Fitting a minibinder to a charged site on YjhB

This site poses a mixed chemical problem: glutamates and arginines lie close together, alongside aromatic rings and glycine-rich stretches. A binder has to accommodate both signs of charge as well as nonpolar surface. The target is the ADP-ribose pyrophosphatase YjhB, a NUDIX family protein from Actinomycetes. All structures and binding outcomes here are computed estimates, and none has been tested by experiment.

Target sequence: MTDSAPPIPRIGARVLLIDPVGRVLLIHEHFDYFGQERRTHWITPGGGVEADETLQQAAAREVFEETGIVVEVAALAPVHQSRRIWSGGGNVYDQVDHFFVVTLDAAPAVVAASPTPAEVEAVIGYRWWSAAELSATQERLLPPDIADLLAGINSEAASNQVT

Starting binder, a helical protein of 87 residues: MEYSPEERRLRRRLSRRLRELGPPKERRAFEEAEARGERPTEVYGQLSASELRFLLKLIERQGLSPDEVFAAAARLVARQRARRARQ

Structure prediction before any mutation:
Amino acid sequence: MTDSAPPIPRIGARVLLIDPVGRVLLIHEHFDYFGQERRTHWITPGGGVEADETLQQAAAREVFEETGIVVEVAALAPVHQSRRIWSGGGNVYDQVDHFFVVTLDAAPAVVAASPTPAEVEAVIGYRWWSAAELSATQERLLPPDIADLLAGINSEAASNQVT
Amino acid sequence: MEYSPEERRLRRRLSRRLRELGPPKERRAFEEAEARGERPTEVYGQLSASELRFLLKLIERQGLSPDEVFAAAARLVARQRARRARQ
Repeated sequence: MTDSAPPIPRIGARVLLIDPVGRVLLIHEHFDYFGQERRTHWITPGGGVEADETLQQAAAREVFEETGIVVEVAALAPVHQSRRIWSGGGNVYDQVDHFFVVTLDAAPAVVAASPTPAEVEAVIGYRWWSAAELSATQERLLPPDIADLLAGINSEAASNQVT
Repeated sequence: MEYSPEERRLRRRLSRRLRELGPPKERRAFEEAEARGERPTEVYGQLSASELRFLLKLIERQGLSPDEVFAAAARLVARQRARRARQ
């Protein structure tokens, strides 16, 4: 009997979609949809990488699937990477998420591309958040450091515009 | 009837995730599917592209056991059948 199977590797690609006033789009959803708790979180668009795609391709695909927003693969700039070890369902996971950023010309309407009834029940809504709102909220945010990430991105963008 | 390119990619990804997790070990999930009149080996094959994407999200975000993955898939199929029966 082996009690300590190797961690299962997981690779994700996620996007900070930023509107013209520096807000980021987060998805409000039940994170334990089929579990015993009905807790929620706000999460960046994104998900797992498929076998025949790059990280940027996965990021763009996930953004379209979850929000209906079309972004160009070439416009996705890497901004952050996180790694965590976590467990669930009797397995241990070694998770690496790659974060990209893109600034949009407008804050478009958000409509998931092909929702199932189960997806509609799991997704509660969408919201554009400022860094100040993210810092003030008691809501569960994923990534947990999203407020600092957004503030840093906005500060760098302001510096570049001055020069 | 053959799967679309998108469905084939999603099914390969699901197959990889299922291999990582191993087969269901508890009989409860099989018994629940059989009580609904579903064949356990056919359950994953009945999922639409949208349902495959949703199931993959659950697997990748919630850390489900193999039994929970099978039960989730069976539940999606049951919902699909119920919706079609109302139309």

Each round edits the parent, meaning the best design so far, and is compared with it. All edits are to the binder.

Q: In round 1, does Gln80Arg loosen the binder's hold on the target?

A: No, the predicted hold becomes firmer, and the edit is carried forward. Neither glutamine nor arginine makes a lasting target contact from this spot in helix 5, so the contacts do not explain the gain.

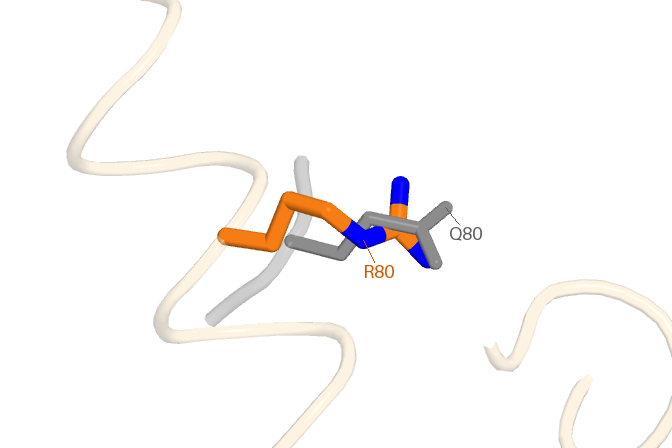
Gln80Arg, with no target residue near enough to draw; close-ups show old side chains in gray, new ones in orange and target residues in blue. In every panel, a dashed line is a polar contact in that particular model; the description keeps to bonds found in a majority of the models.

Q: Would the Glu51Ser variant of round 2 bind better or worse than the parent?

A: Far worse, by prediction, so Glu51 stays. Neither side chain steadily touches the target from helix 4. Yet over in helix 1, binder Arg17 loses contact with target Arg10, and binder Glu20 with target Ile8. The effect may be indirect, through the binder's shape or seating.

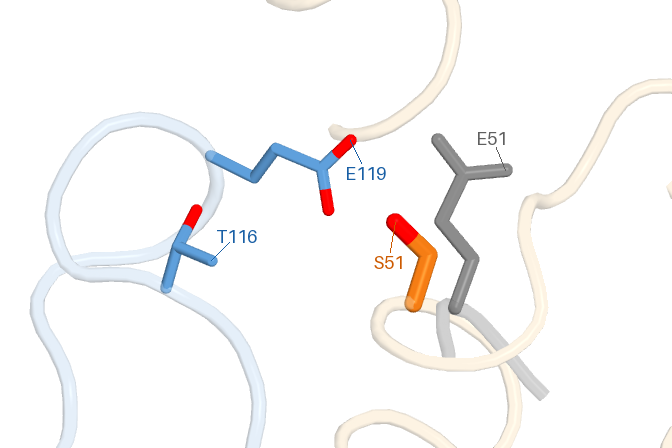
Glu51Ser with target Thr116 and Glu119.

Q: Are Leu21Met, Glu26Leu and Gln62Val, in round 3, bad news for binding?

A: No, the model finds them good news, and all three enter the parent. In helix 1, Met21 rests against target Asn91, which leucine only grazed. Position 26 in helix 2 stays clear of the target. In helix 4, Val62 gives up glutamine's hydrogen bond to the backbone of target Phe31 but still lies against that residue, a natural partner for a nonpolar side chain. Binder Lys25 and Arg61 also gain contacts, while binder Gly63 loses its backbone bond to target Gly89. This round cannot divide the credit.

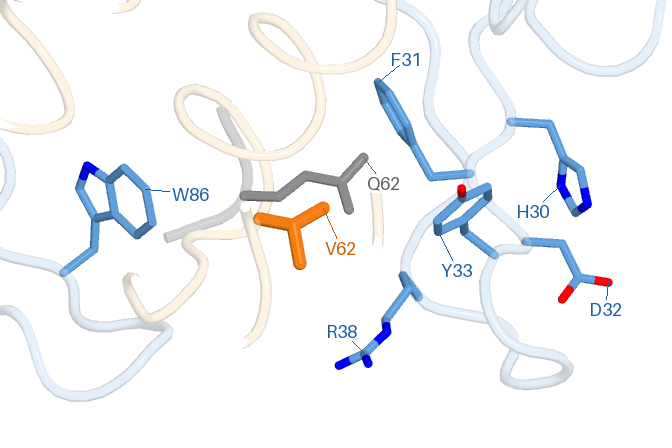
Gln62Val with target Phe31, Tyr33, Arg38 and their neighbors.

Q: How do Lys57Asn, Arg61Asp and Arg83Lys change affinity in round 4?

A: They probably lower it greatly; the model finds no reliable placement for the variant, and it is dropped. In the parent, Lys57 and Arg61 of helix 4 form salt bridges with target Glu29, and Arg83 of helix 5 pairs with target Glu119. Removing one positive charge and reversing another beside Glu29 plausibly does the damage, though no edit is isolated.

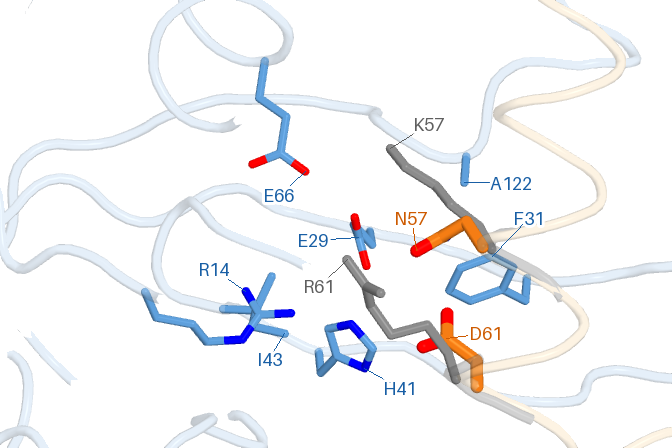
Arg61Asp and Lys57Asn laid onto the parent's pose, with target Arg14, Glu29, Phe31 and Glu66.

Q: In round 5, do Lys25Leu, Ser50Leu and Arg83Asn leave binding intact?

A: No, they impair predicted binding, and the parent stands. Leu50 in helix 4 makes fuller contact with target Val120 than serine did. However, Leu25 in helix 2 cannot supply lysine's hydrogen bond to the backbone of target Gly90. Asn83 trades a salt bridge to target Glu119 for a neutral hydrogen bond and leaves target Pro117. These losses may outweigh the added nonpolar contact.

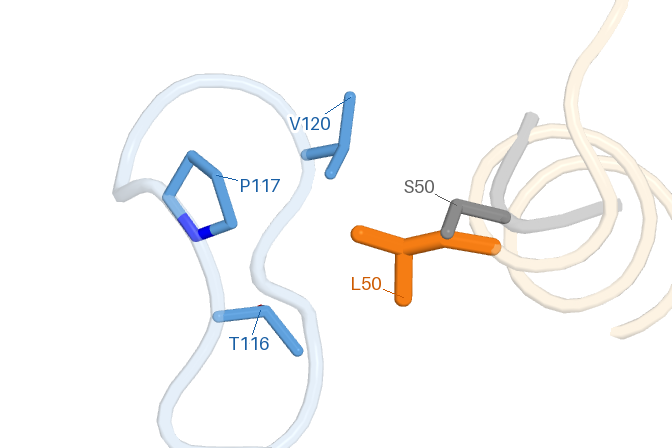
Ser50Leu with target Thr116, Pro117 and Val120.

Q: Do Pro24Glu, Phe54Tyr and Val62Phe weaken the hold in round 6?

A: No, the computed hold is about the same, and the parent is retained. Position 24 in helix 2 makes no lasting contact either way. In helix 4, Tyr54 touches target Phe31 instead of Tyr33 while staying against target Val120, Glu121 and Ala122. Phe62 keeps target Phe31 and reaches target Arg39. Aromatic rings seem tolerated at both positions, although opposing effects could be cancelling.

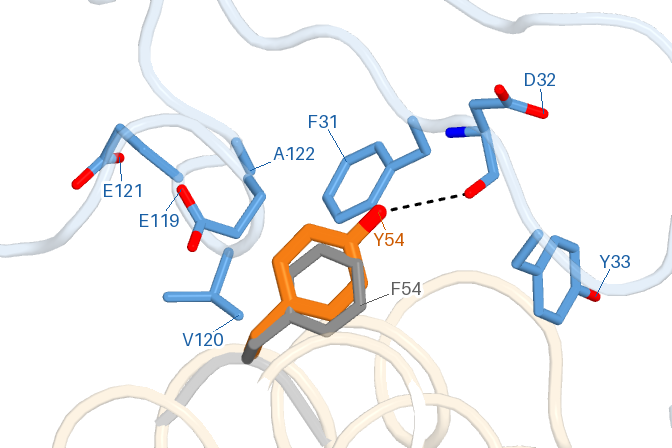
Phe54Tyr with target Phe31, Tyr33 and Val120 through Ala122.

Q: Would round 7's variant, with Arg17His, Glu60Ala and Leu64Gln, bind better or worse than the parent?

A: Far worse in the model, which cannot settle on a bound arrangement, so it is discarded. Arg17 lay against target Arg10 despite their like charges. Glu60 in helix 4 only brushed target Arg10 and Trp86, and Leu64, in the following loop, brushed target Gly88, Gly89 and Asn91. Such modest contacts do not readily explain so large a loss.

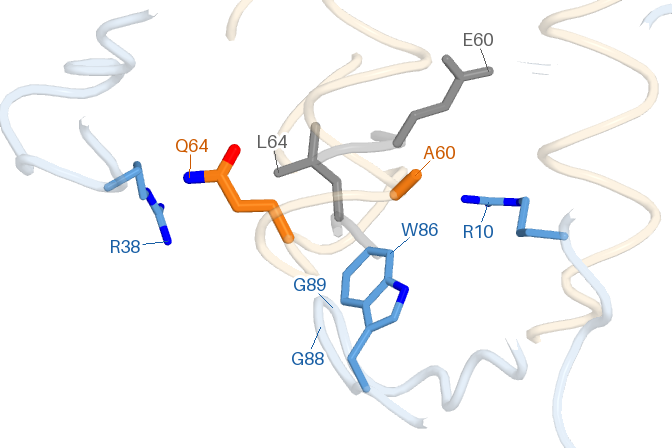
Leu64Gln and Glu60Ala laid onto the parent's pose, with target Arg10, Trp86, Gly88 and Gly89.

Q: In round 8, are Glu20Met, Leu76Glu and Arg79Lys bad news for binding?

A: Yes, very bad news by prediction, with no dependable docking, and none is kept. Methionine cannot replace Glu20's salt bridge to target Arg10. In helix 5, Leu76Glu puts a charge where leucine met target Tyr33 and Val120, while Arg79 had only marginal contacts. The lost ion pair and the misplaced charge are both plausible causes.

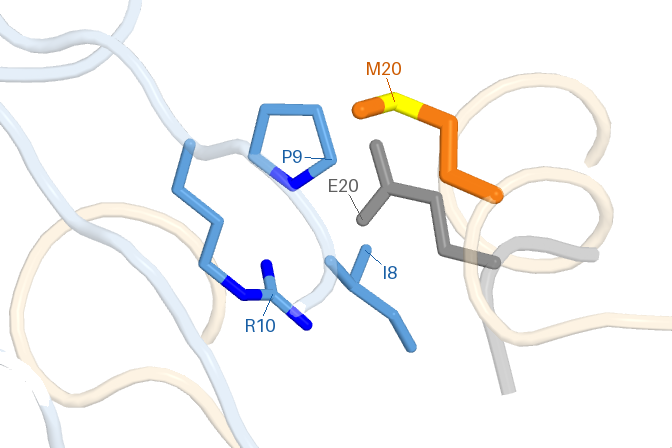
Glu20Met with target Ile8, Pro9 and Arg10.

Q: How do Leu56Ile, Leu58Gly and Pro66Ala change affinity in round 9?

A: They probably raise it, and the variant becomes the parent. Positions 56 in helix 4 and 66 in helix 5 have no steady target contact before or after. Leu58 lay against target Phe31 and Tyr33; Gly58 instead hydrogen-bonds to Tyr33 through its backbone. Target Tyr33 also gains a bond to binder Phe54's backbone and contact with binder Leu64, while leaving binder Ala72. Binder Gly63 regains its bond to target Gly89. Removing the side chain may let the tyrosine settle against helix 4, but the other two edits could contribute.

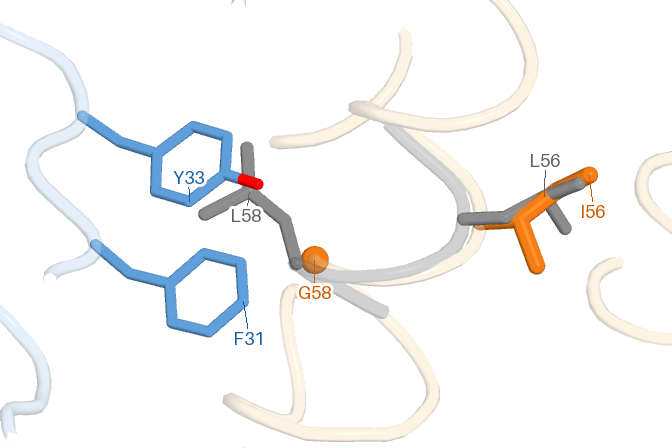
Leu58Gly and Leu56Ile with target Phe31 and Tyr33.

Q: Do Glu20Asp, Leu64Phe and Ala72Leu, in round 10, leave binding intact?

A: No, modeled binding suffers, and they are set aside. The larger Phe64 and Leu72 keep the same partners, target Tyr33 and Phe34 respectively. Asp20 loses the salt bridge to target Arg10 and most of the contact with target Ile8, and helix 1's arginines rearrange their pairings. Aspartate may be too short here, though the added bulk elsewhere could also matter.

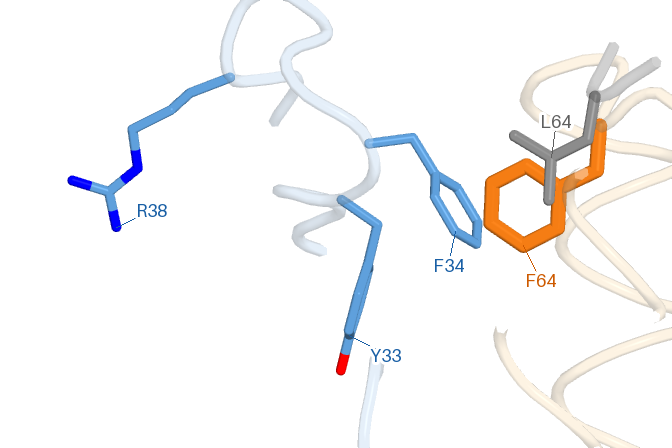
Leu64Phe with target Tyr33, Phe34 and Arg38.

Q: In round 11, do Glu51Gln, Ile59Ala and Ala72Gly loosen the hold?

A: Yes, the predicted hold is greatly reduced, no trustworthy complex emerges, and the parent stays. Glu51 only skimmed target Val120, and Ile59 in helix 4 skimmed target Arg10, Trp86 and Tyr93. Ala72 in helix 5 met target Phe34 with a methyl group that glycine lacks. The smaller residues might destabilize the binder, and round 2 also makes the loss of Glu51 a suspect.

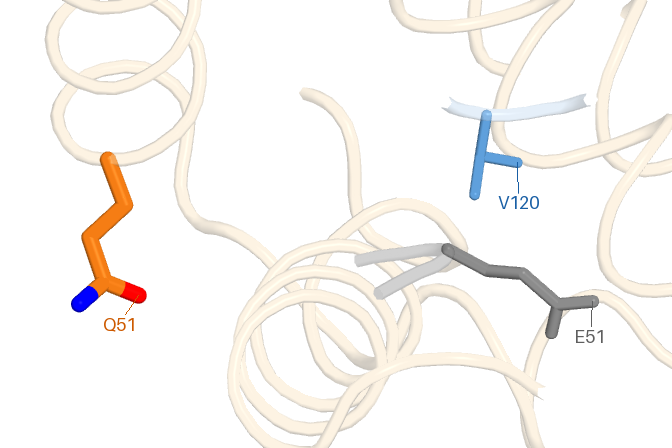
Glu51Gln laid onto the parent's pose, with target Val120.

Q: Would the Lys57Glu variant of round 12 bind better or worse than the parent?

A: Far worse, the model predicts, without a credible binding position, so lysine remains. Lys57 bridges target Glu29 and Glu66 and lies along target Phe31. Glutamate would face two like charges. As a lone edit, this is good evidence that the acidic patch favors a positive partner.

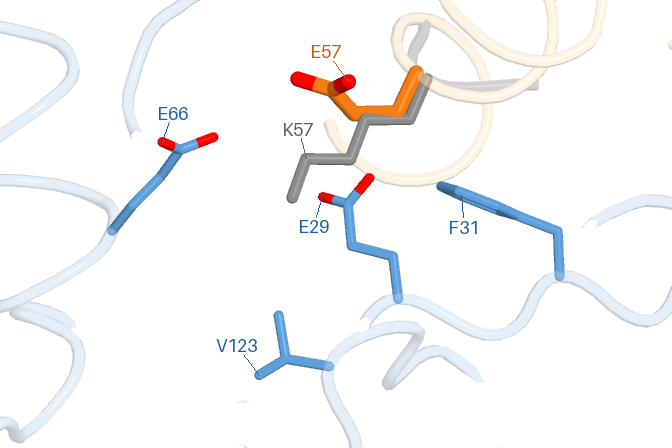
Lys57Glu laid onto the parent's pose, with target Glu29, Phe31, Glu66 and Val123.

Q: Is Phe54Arg, in round 13, bad news for binding?

A: Yes, the predicted loss is large, and the edit is dropped. Arg54 still touches target Val120 and hydrogen-bonds to its backbone, but loses phenylalanine's contacts with target Tyr33. Binder Arg61, Val62 and Glu68 also lose contacts at target Arg38 and Arg39. Since tyrosine was tolerated in round 6, this position seems to prefer an uncharged ring.

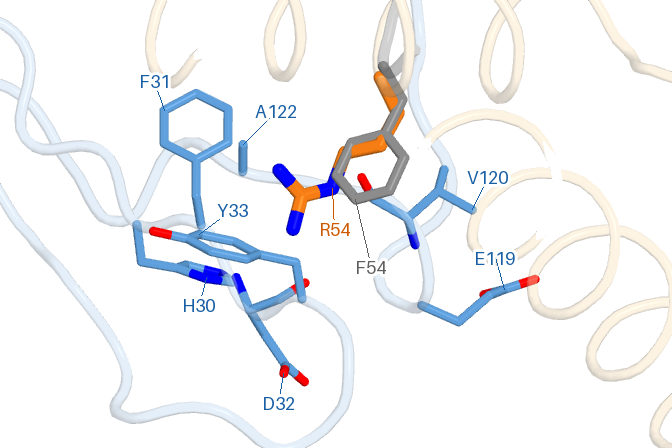
Phe54Arg with target Tyr33, Glu119, Val120 and Ala122.

Q: How do Arg9Tyr, Lys57Tyr and Glu68Met change affinity in round 14?

A: They probably lower it sharply, leaving the binder's placement uncertain, and are not kept. Each removes a charge used in salt bridges: helix 1's Arg9 with target Glu50 and Glu65, Lys57 with target Glu29 and Glu66, and helix 5's Glu68 with target Arg38. Neutral replacements cannot make these pairs, though their separate costs are unknown.

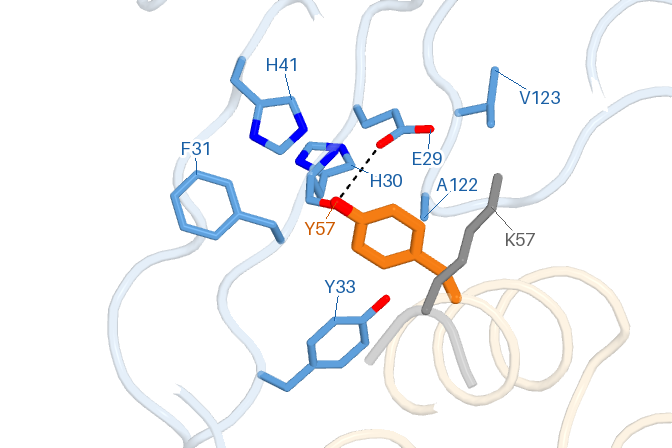
Lys57Tyr with target Glu29, Phe31, Tyr33 and their neighbors.

Q: In round 15, does Val62Gln leave binding intact?

A: No, it severely impairs predicted binding, so valine stays. The restored glutamine hydrogen-bonds to the backbone of target Phe31 and Tyr33. Meanwhile, binder Phe54 and Gly58 lose their backbone bonds to that tyrosine, and binder Lys57 leaves Phe31. The new bonds apparently displace a better arrangement. This supports a role for valine in round 3, although the parent has changed since then.

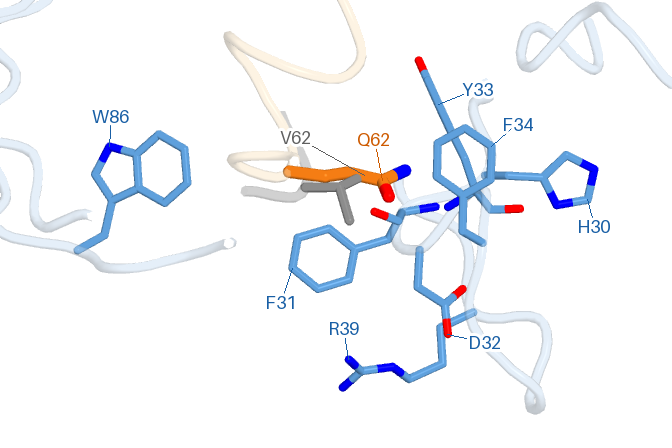
Val62Gln with target Phe31, Asp32, Tyr33 and their neighbors.

The best design overall comes from round 9 and carries Leu21Met, Glu26Leu, Leu56Ile, Leu58Gly, Gln62Val, Pro66Ala and Gln80Arg. It is predicted to bind far better than the starting design, with a confidently modeled interface.

Final sequence: MEYSPEERRLRRRLSRRLREMGPPKLRRAFEEAEARGERPTEVYGQLSASELRFLIKGIERVGLSADEVFAAAARLVARRRARRARQ

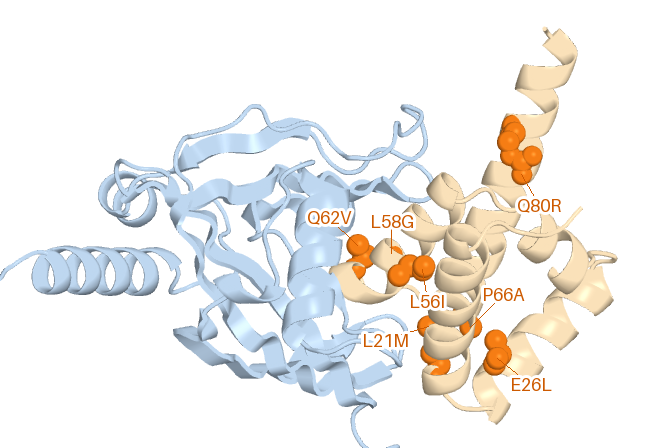
The final complex, with the target pale blue, the binder pale orange and side chains that differ from the start as orange spheres.

For this target, the predictions favor long, positive side chains on helix 4, with Lys57 and Arg61 facing target Glu29 and Glu66. Around target Phe31 and Tyr33, they favor an aromatic residue at binder position 54, a nonpolar one at 62 and, less certainly, glycine at 58. Positions 54, 57 and 62 have the clearest support, because each was edited alone.

Evidence from grouped edits favors keeping binder Glu20 against target Arg10, Arg9 against target Glu50 and Glu65, Glu68 against target Arg38, and Arg83 against target Glu119. The same goes for Lys25 beside target Gly90 and nonpolar Leu76 on target Val120. The predictions discourage negative charge at the acidic patch, arginine at 54, and glutamine at 62 even though it makes hydrogen bonds of its own. They also favor retaining Glu51 and Arg80, which matter for reasons their contacts do not reveal.